# Fitting a minibinder to the aromatic surface of a Panacea domain

The chemical problem at this site is to cover a surface where aromatic side chains lie among amides, histidines and exposed loop backbone. Nonpolar atoms generally favor burial, while polar groups need new partners when their water is displaced. The target is a Panacea domain-containing protein from Bacillota, and the binder is a helical miniprotein of 64 residues. All structures and effects on binding here are computed, and none has been tested by experiment.

Target sequence: MYKALDIARYILYIYTQMGLPITNLKLQKMLYFVQRESLRVNDEAMFKEVIEAWQFGPVVPEVYYRYAGYGGMKIEVFEDPKIYINSNDINLIDNVIERYKNQNPWLMVDETHSRGLAWDRACSNCQSFYHPIISLEEIKNYG

Starting binder: MLSPKELIEEIKENEHYDWYAEYFVYLSKSTSDPRKRREYIEYAEEIVKKAKENGIYIPYDPER

Structure prediction before any mutation:
């Protein structure tokens, strides 16, 4: 299990190396999809930090606030962050990176908003909470 | 997703106004209806104004 910020730095670095730097919005969707894939494929969380349901889909607030200073600008990470991630987890992350590399982040938001999936369920079940938490169990089963 | 009008009414003081403004710019570029395009740009401008009233600067260029 890794820190969400370390996974975020890896994602940002790879996209920068590909010439396809991403915004904080797309970074949040990438973190969610990586977590979902790890739970689906390995029955294990990639990171432990909470994911919240925001208006524009799932967000890892700890990572969001780290990069909030960029606003809507592309986030570039040119230097290798030298983070250890084992080869199985690297392959999982790289597959998600490739799957969404040319995807419009607003279409990624739409995907997370699908009726009956984890985001929708969290919003419906905890309407009295501002930015309800999306549990790992919900992501695994309804992600 | 909430309607454009509902989204503007739901924005809280400490919200990520940049994402809301970017969304309306995205919608303006996704429609072929010139009346809707203008309406979406007006919503984005309203968000920038609301952010400024709360002391929040967002870089905004509807032509991007």
């Amino acid at each position: 299990m890794y820190k969400a910020l370390d996974i975020a730095r890896y994602i940002l670095y790879i996209y920068t190396q590909m010439g396809l730097p991403i915004t904080n919005l797309k970074l949040q969707k990438m973190l969610y999809f990586v977590q979902r894939e790890s739970l689906r494929v390995n029955d294990e969380a990639m990171f432990k930090e909470v994911i919240e349901a925001w208006q524009f889909g799932p967000v890892v607030p700890e990572v969001y606030y780290r990069y909030a200073g960029y606003g809507g600008m592309k986030i570039e990470v040119f230097e290798d962050p030298k983070i250890y991630i084992n080869s199985n987890d690297i392959n999982l992350i790289d597959n998600v990176i490739e799957r969404y590399k040319n995807q419009n982040p607003w279409l990624m938001v739409d995907e997370t908003h699908s009726r009956g999936l984890a985001w929708d369920r969290a919003c419906s079940n905890c309407q009295s909470f501002y930015h309800p938490i999306i549990s790992l169990e919900e992501i695994k089963n309804y992600g | 997703m909430l309607s454009p009008k509902e989204l503007i009414e739901e924005i809280k003081e400490n919200e990520h106004y940049d994402w809301y403004a970017e969304y309306f710019v995205y919608l303006s570029k996704s429609t072929s209806d010139p009346r809707k395009r203008r309406e979406y740009i007006e919503y984005a401008e309203e968000i920038v104004k609301k952010a400024k009233e709360n002391g929040i600067y967002i870089p905004y260029d509807p032509e991007r």

Each trial is made on the template, the best design so far, and is compared with it. All substitutions are in the binder.

## The edges near target Y130 and W106

Trial 1 makes E15D+Y26L. Binder E15, in a loop, hydrogen-bonds to target Y130 and lies against it, while Y26 on helix 2 rests on target W106. Computed binding goes down, and the template stays. The variant cannot be placed reliably on the target. A shorter acid may fall short of Y130 and leucine may cover W106 poorly, but this trial cannot separate the two.

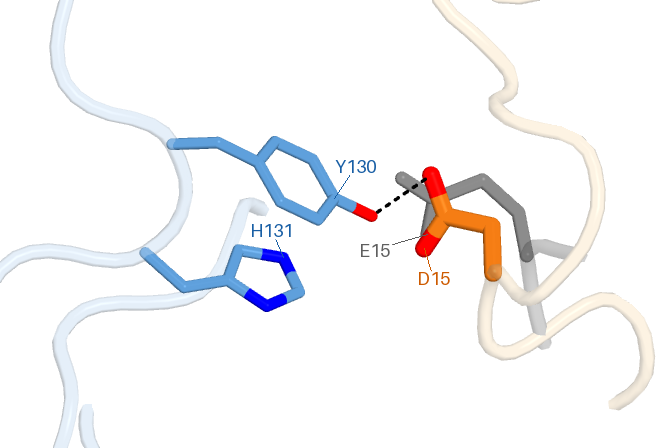
E15D near target Y130 and H131, with the old side chain in gray, the new one in orange and target residues in blue. Only one of the repeated predictions is pictured each time, with dashes for its possible hydrogen bonds; the text follows the consensus of the predictions, so the two can differ.

Trial 2 takes Y26L alone, replacing the ring that meets target W106. The predicted effect is negative, and the binding geometry is again uncertain. This substitution is enough to hurt without E15D, probably because a branched aliphatic chain matches the flat indole less well than tyrosine does.

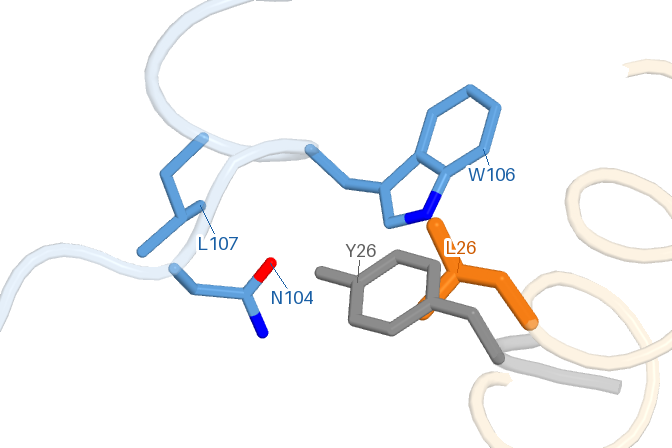
Y26L beside target N104, W106 and L107.

## The pocket at target F56 and the binder's N terminus

In trial 3 the substitution is W19D. Binder W19 projects from helix 2 into a pocket lined by target N24, L25, Q28, W54, F56, V59 and Y64. The change is computed to be unfavorable, and no dependable complex emerges. Aspartate would leave much of this largely nonpolar pocket empty and would be costly to strip of water.

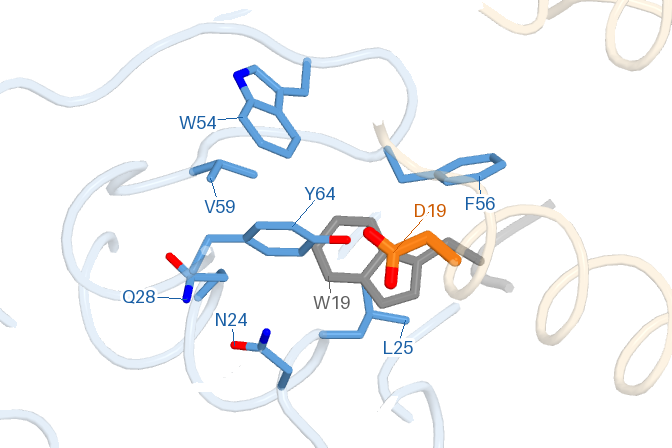
W19D among target N24, L25, Q28, W54, F56, V59 and Y64.

Trial 4 introduces L2E in the N-terminal loop, where leucine touches target Q55. Computed binding is essentially unchanged, so the template is retained. E2 makes no persistent contact with the target, which suggests that the leucine contributes little.

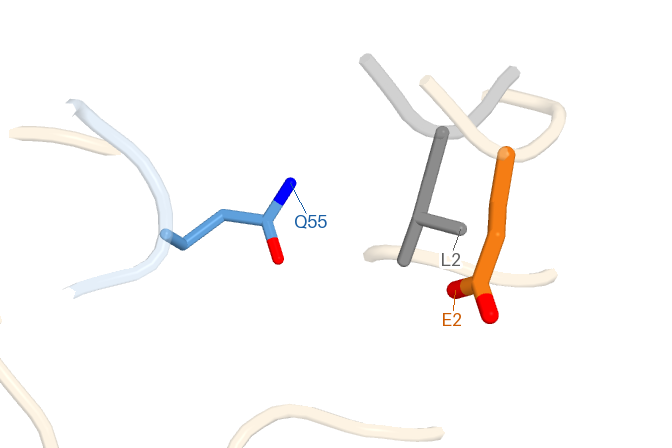
L2E next to target Q55.

Trial 5 makes W19F, changing the indole that lies among target L25, W54, F56, Y64 and their neighbors. It is expected to enhance affinity, and the variant becomes the template. F19 keeps target N24, L25, W54, F56 and Y64 but no longer reaches Q28 or V59. Elsewhere, binder L7 gains contact with target F56, D18 with Y64, and P59 with M73. The smaller ring may let the surrounding binder surface settle closer while keeping the pocket's contents aromatic.

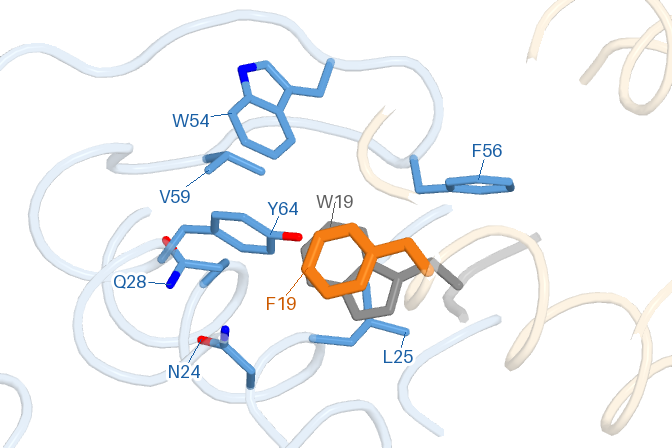
W19F with target N24, L25, Q28, W54, F56, V59 and Y64.

## Around target Q55 and Y64

Trial 6 combines E10Q+H16Y. Binder E10 on helix 1 only grazes target Q55, and H16, in the following loop, sits against target W54 and Y64. Computed binding goes up, and both substitutions are carried forward. Q10 now lies against target Q55 and hydrogen-bonds to it. Y16 keeps the old contacts, adds Q55, F56 and H131, and hydrogen-bonds to the Q55 backbone. Binder N14 also gains a hydrogen bond to target H131, while L7 loses F56. The neutral amide and the longer aromatic side chain both plausibly help, though their shares are unknown.

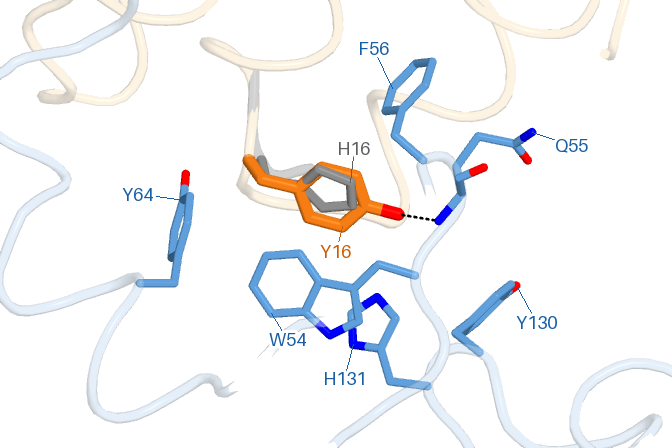
H16Y near target W54, Q55, F56, Y64, Y130 and H131.

Trial 7 is F19D+Y26K, exchanging the ring in the target's F56 pocket and the ring on target W106. The predicted effect is strongly negative, with no trustworthy placement of the binder. Two aromatic contacts are traded for charges at once. Aspartate at 19 is already unfavorable by itself, so little can be concluded about the lysine.

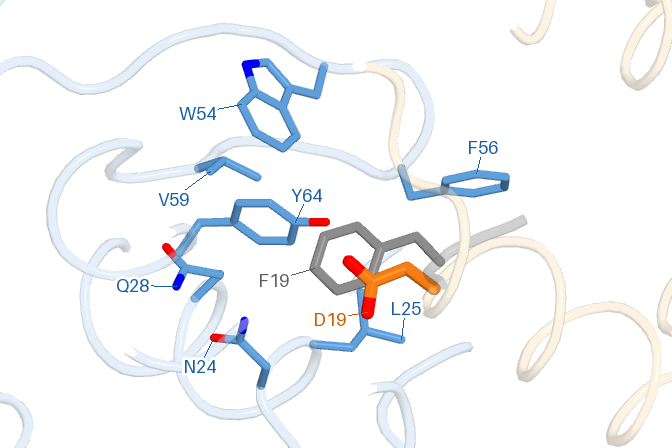
F19D laid onto the earlier design's pose, with target N24, L25, Q28, W54, F56, V59 and Y64.

Trial 8 pairs F19V+E22W. Binder F19 occupies the pocket, and E22, a helical turn further on, touches target G72 and W106. The variant is far inferior by the score and has no well-defined bound arrangement. Valine is probably too short for the pocket, and tryptophan may crowd the neighboring surface. Either could account for the loss.

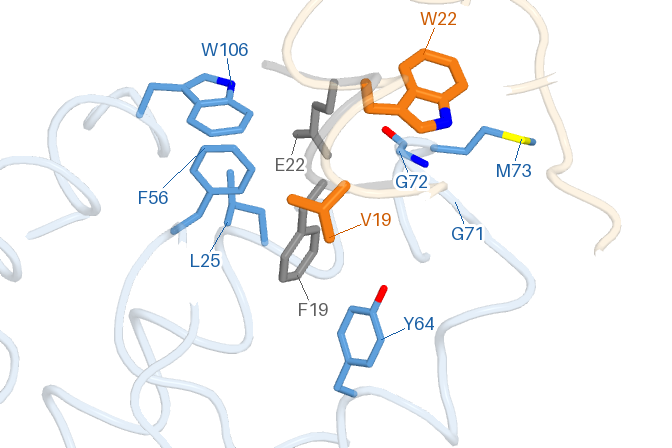
F19V+E22W near target L25, F56, Y64, G72 and W106.

## The flanks at target H113, Y130 and M73

Trial 9 makes M1F+E13I. The binder's terminal methionine touches target Q55, F56 and H113, and E13 on helix 1 touches target Y130. Computed binding drops sharply. F1 keeps H113 and picks up V109 but leaves Q55 and F56, while I13 stays on Y130. Binder Q10 loses both its hydrogen bond and its packing with target Q55. Weaker engagement of Q55 is a plausible cause, although it cannot be assigned to one substitution.

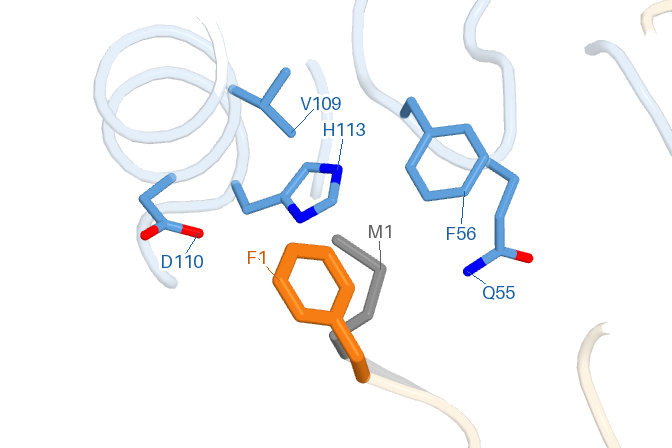
M1F beside target Q55, F56, V109, D110 and H113.

In trial 10, Y16W+D61W alters two loop residues. Binder Y16 contacts target W54, Q55, F56, Y64 and H131 and bonds to the Q55 backbone, whereas D61 only brushes target M73. The pair is computed to be highly unfavorable, and the model cannot settle on a complex. Tryptophan at 16 is bulkier and lacks the hydroxyl, which could disrupt a close fit, but W61 may also contribute.

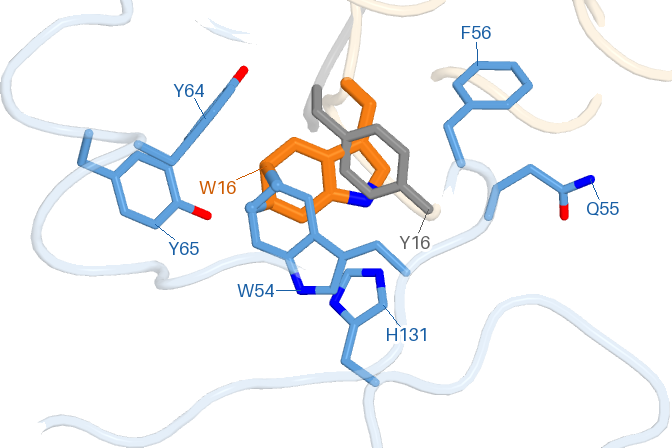
Y16W with target W54, Q55, F56, Y64, Y65 and H131.

## Target F56, W106 and the F129 loop

Trial 11 applies F19M+Y23A to helix 2. Binder F19 sits in the pocket, and Y23 spans target F56 and W106. These substitutions are expected to reduce affinity greatly, and the binder's position becomes uncertain. Methionine is nonpolar but flexible, and alanine removes almost the whole side chain at 23. Losing both rings around F56 is the likely cost, with neither change tested alone.

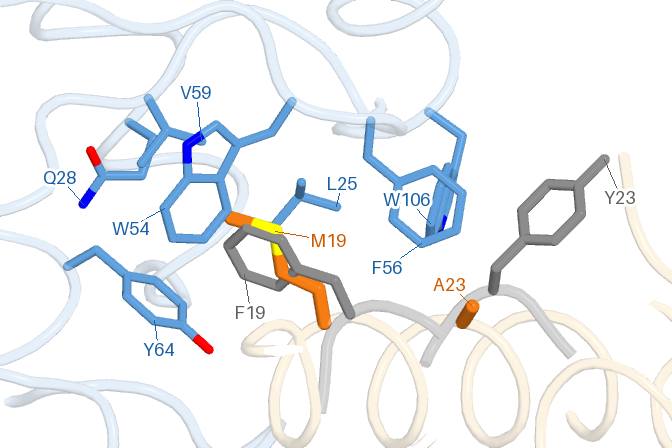
F19M+Y23A among target L25, W54, F56, Y64 and W106.

Trial 12 brings in E13Y+A44V. Binder E13 touches target Y130, and A44 on helix 3 has no lasting target contact. Computed binding rises substantially, and this variant becomes the template. Y13 lies against target F129 instead of Y130, while V44 makes no steady contact either. Binder L7 regains target F56, Y16 adds a hydrogen bond to H131, and E22 forms one to T23. Binder Y20 loses target Q55, and P59 loses Y70.

An aromatic pairing with F129 could secure this edge, and valine could alter the binder's internal packing. The contacts make Y13 the more obvious candidate, but no variant isolates it.

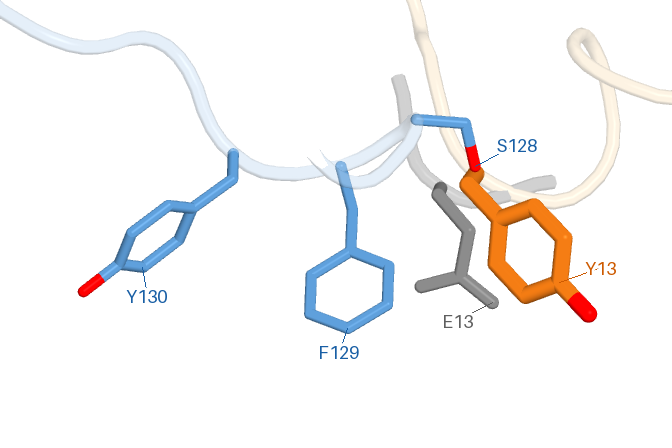
E13Y beside target S128, F129 and Y130.

Trial 13 is L7N+F19P. Binder L7 on helix 1 touches target Q55 and F56, and F19 contacts F56 from within the pocket. The pair is computed to be very unfavorable, leaving no credible docking geometry. Asparagine makes a nonpolar contact polar, while proline removes the ring and may distort helix 2. Both are reasonable explanations.

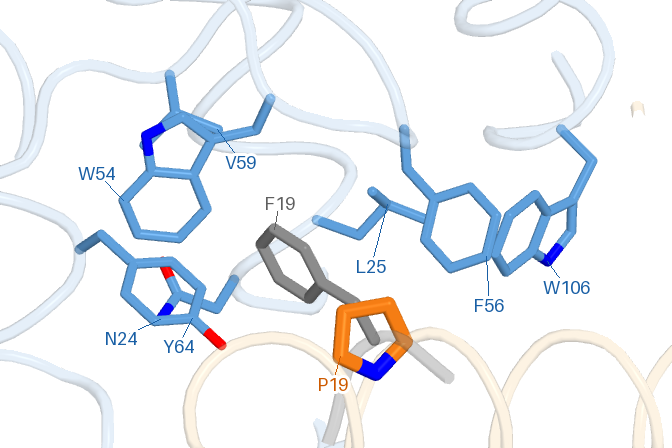
F19P with target N24, L25, W54, F56, V59, Y64 and W106.

Trial 14 makes Y23L alone, at the binder residue bridging target F56 and W106. Computed binding falls steeply, and the complex is no longer reliably modeled. Hydrophobic character alone appears insufficient here. The reach and flat face of tyrosine probably let it meet both target rings, which would also fit the earlier result with alanine.

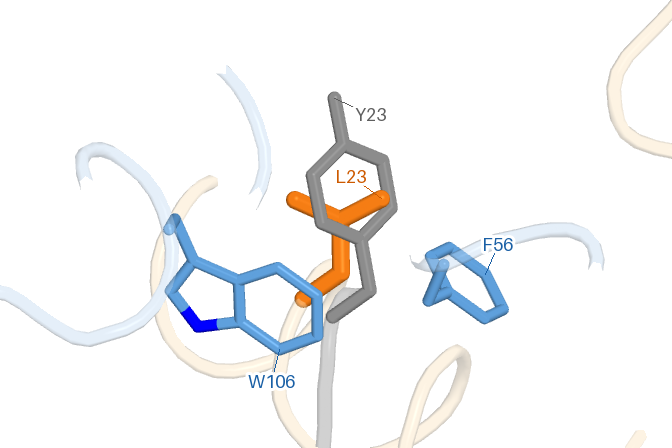
Y23L laid onto the earlier design's pose, beside target F56 and W106.

## The polar groups of target Q55, S128 and H131

Trial 15 combines Q10K+Y16F. Binder Q10 hydrogen-bonds to target Q55 and touches Q55 and S128. Y16 contacts target W54, Q55, F56, Y64 and H131, with hydrogen bonds to the Q55 backbone and H131. The predicted effect is large and negative. K10 keeps a hydrogen bond to Q55 but loses the packing. F16 retains only W54, Y64 and H131, and neither hydrogen bond survives. Binder N14 also loses its bond to target H131 and I58 leaves G71, although Y20 recovers Q55. The tyrosine hydroxyl may organize this polar network, but the lysine could share the blame.

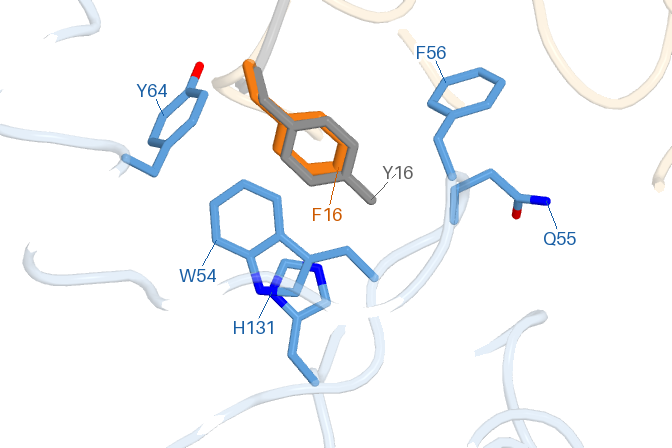
Y16F among target W54, Q55, F56, Y64 and H131.

Trial 16 makes N14S in the loop after helix 1, where asparagine hydrogen-bonds to the backbone of target S128 and to H131. By the score, the variant is markedly inferior. S14 holds no consistent target contact. Binder Q10 and Y16 also lose their packing against target Q55, and I58 loses G71. Serine is probably too short to bridge the two partners, and the wider losses suggest that this bridge helps position the binder.

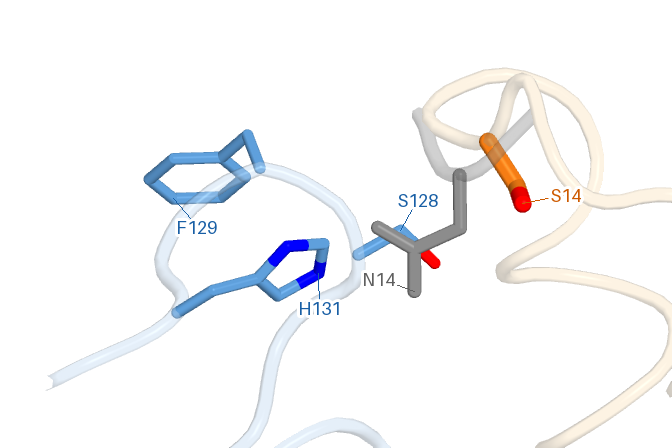
N14S near target S128, F129 and H131.

## Helix 2 along target T23, G71 and W106

Trial 17 introduces E22H. Binder E22 hydrogen-bonds to target T23 and lies against T23, L25 and W106. The substitution is expected to reduce affinity severely, and no convincing bound structure is obtained. Glutamate offers a flexible stem ending in a hydrogen-bond acceptor, a geometry that a rigid imidazole probably cannot reproduce. The earlier variant carrying tryptophan here is consistent with that reading.

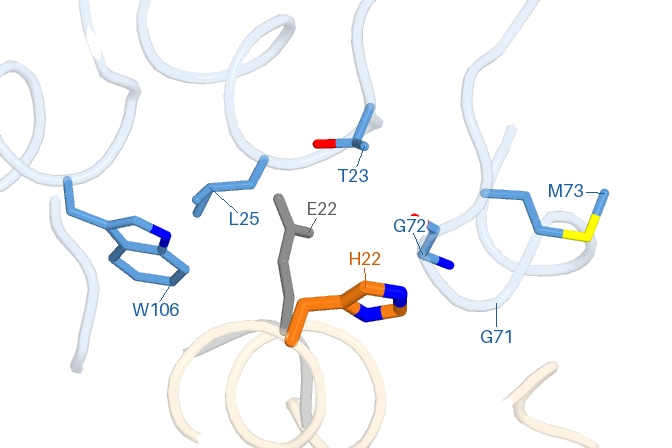
E22H laid onto the earlier design's pose, with target T23, L25, G71, G72, M73 and W106.

Trial 18 joins N14F+Y26T. Binder N14 links the target's S128 backbone and H131, and Y26 covers target W106. Computed binding goes far down, and the binder's orientation is unresolved. The phenylalanine side chain cannot make the amide's hydrogen bonds, and threonine offers little surface to the indole. Both positions have proved sensitive alone, so both may contribute.

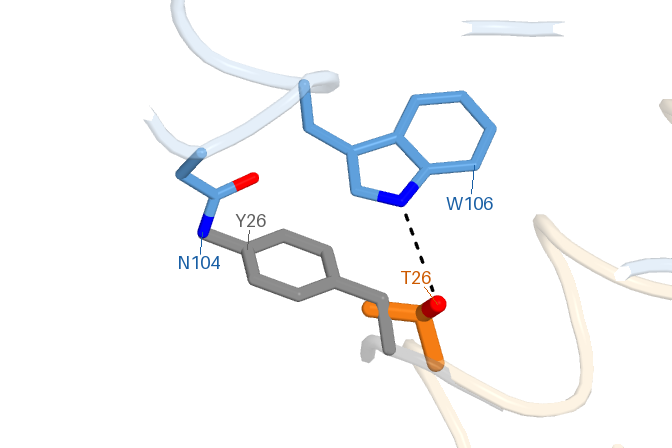
Y26T beside target N104 and W106.

Trial 19 makes D18G+E22T. Binder D18 hydrogen-bonds to target Y64 and touches Y64 and G71, while E22 bonds to target T23 and contacts L25 and W106. The predicted effect is heavily negative, with no secure model of the complex. Glycine removes the side chain facing Y64, threonine may not reach T23, and both favor helices less than the residues they replace. Their separate costs are unknown.

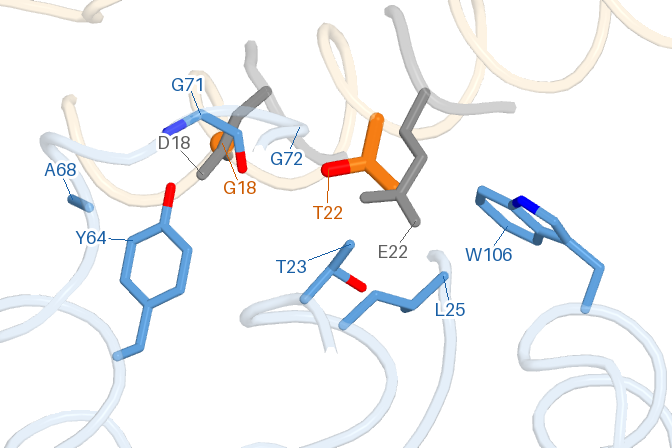
D18G+E22T near target T23, L25, Y64, G71 and W106.

## What this target asks of a binder

The best design is the template from trial 12, carrying E10Q+E13Y+H16Y+W19F+A44V. Its computed binding is far better than that of the starting design, and its interface is modeled with confidence.

Final binder: MLSPKELIEQIKYNEYYDFYAEYFVYLSKSTSDPRKRREYIEYVEEIVKKAKENGIYIPYDPER

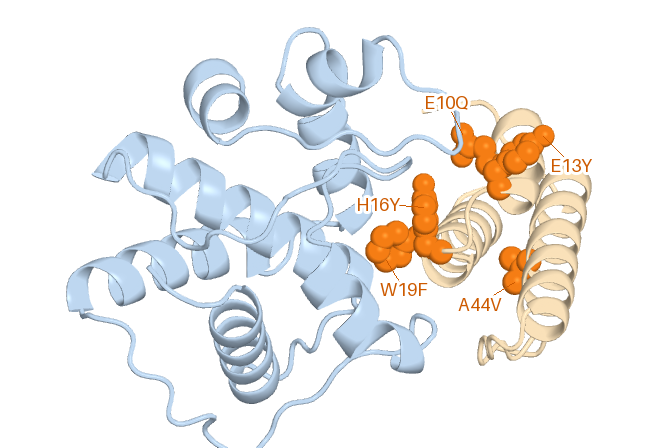
The whole final complex, with the target in pale blue, the binder in pale orange and side chains that differ from the start as orange spheres.

The predictions favor an aromatic face on binder helix 2. Phenylalanine at 19 suits the pocket formed by target L25, W54, F56 and Y64 better than tryptophan does. Tyrosine at 23 spans target F56 and W106, and tyrosine at 26 adds cover on W106. Leucine is an unfavorable replacement for either tyrosine.

Around these rings, the models favor polar side chains of the proper reach. Single substitutions support binder N14 for target S128 and H131, and E22 for target T23. Evidence from paired substitutions supports Q10 for target Q55, Y16 for the Q55 backbone and H131, and D18 for Y64. Y13 against target F129 is favored together with V44, while position 2 tolerates a charge.

The predictions argue against putting an acid in the pocket, removing the rings from helix 2, shortening the amide at 14, or placing a ring at 22. Added hydrophobic bulk is no general remedy, since the favored design pairs well-fitted aromatic surfaces with hydrogen bonds along their edges.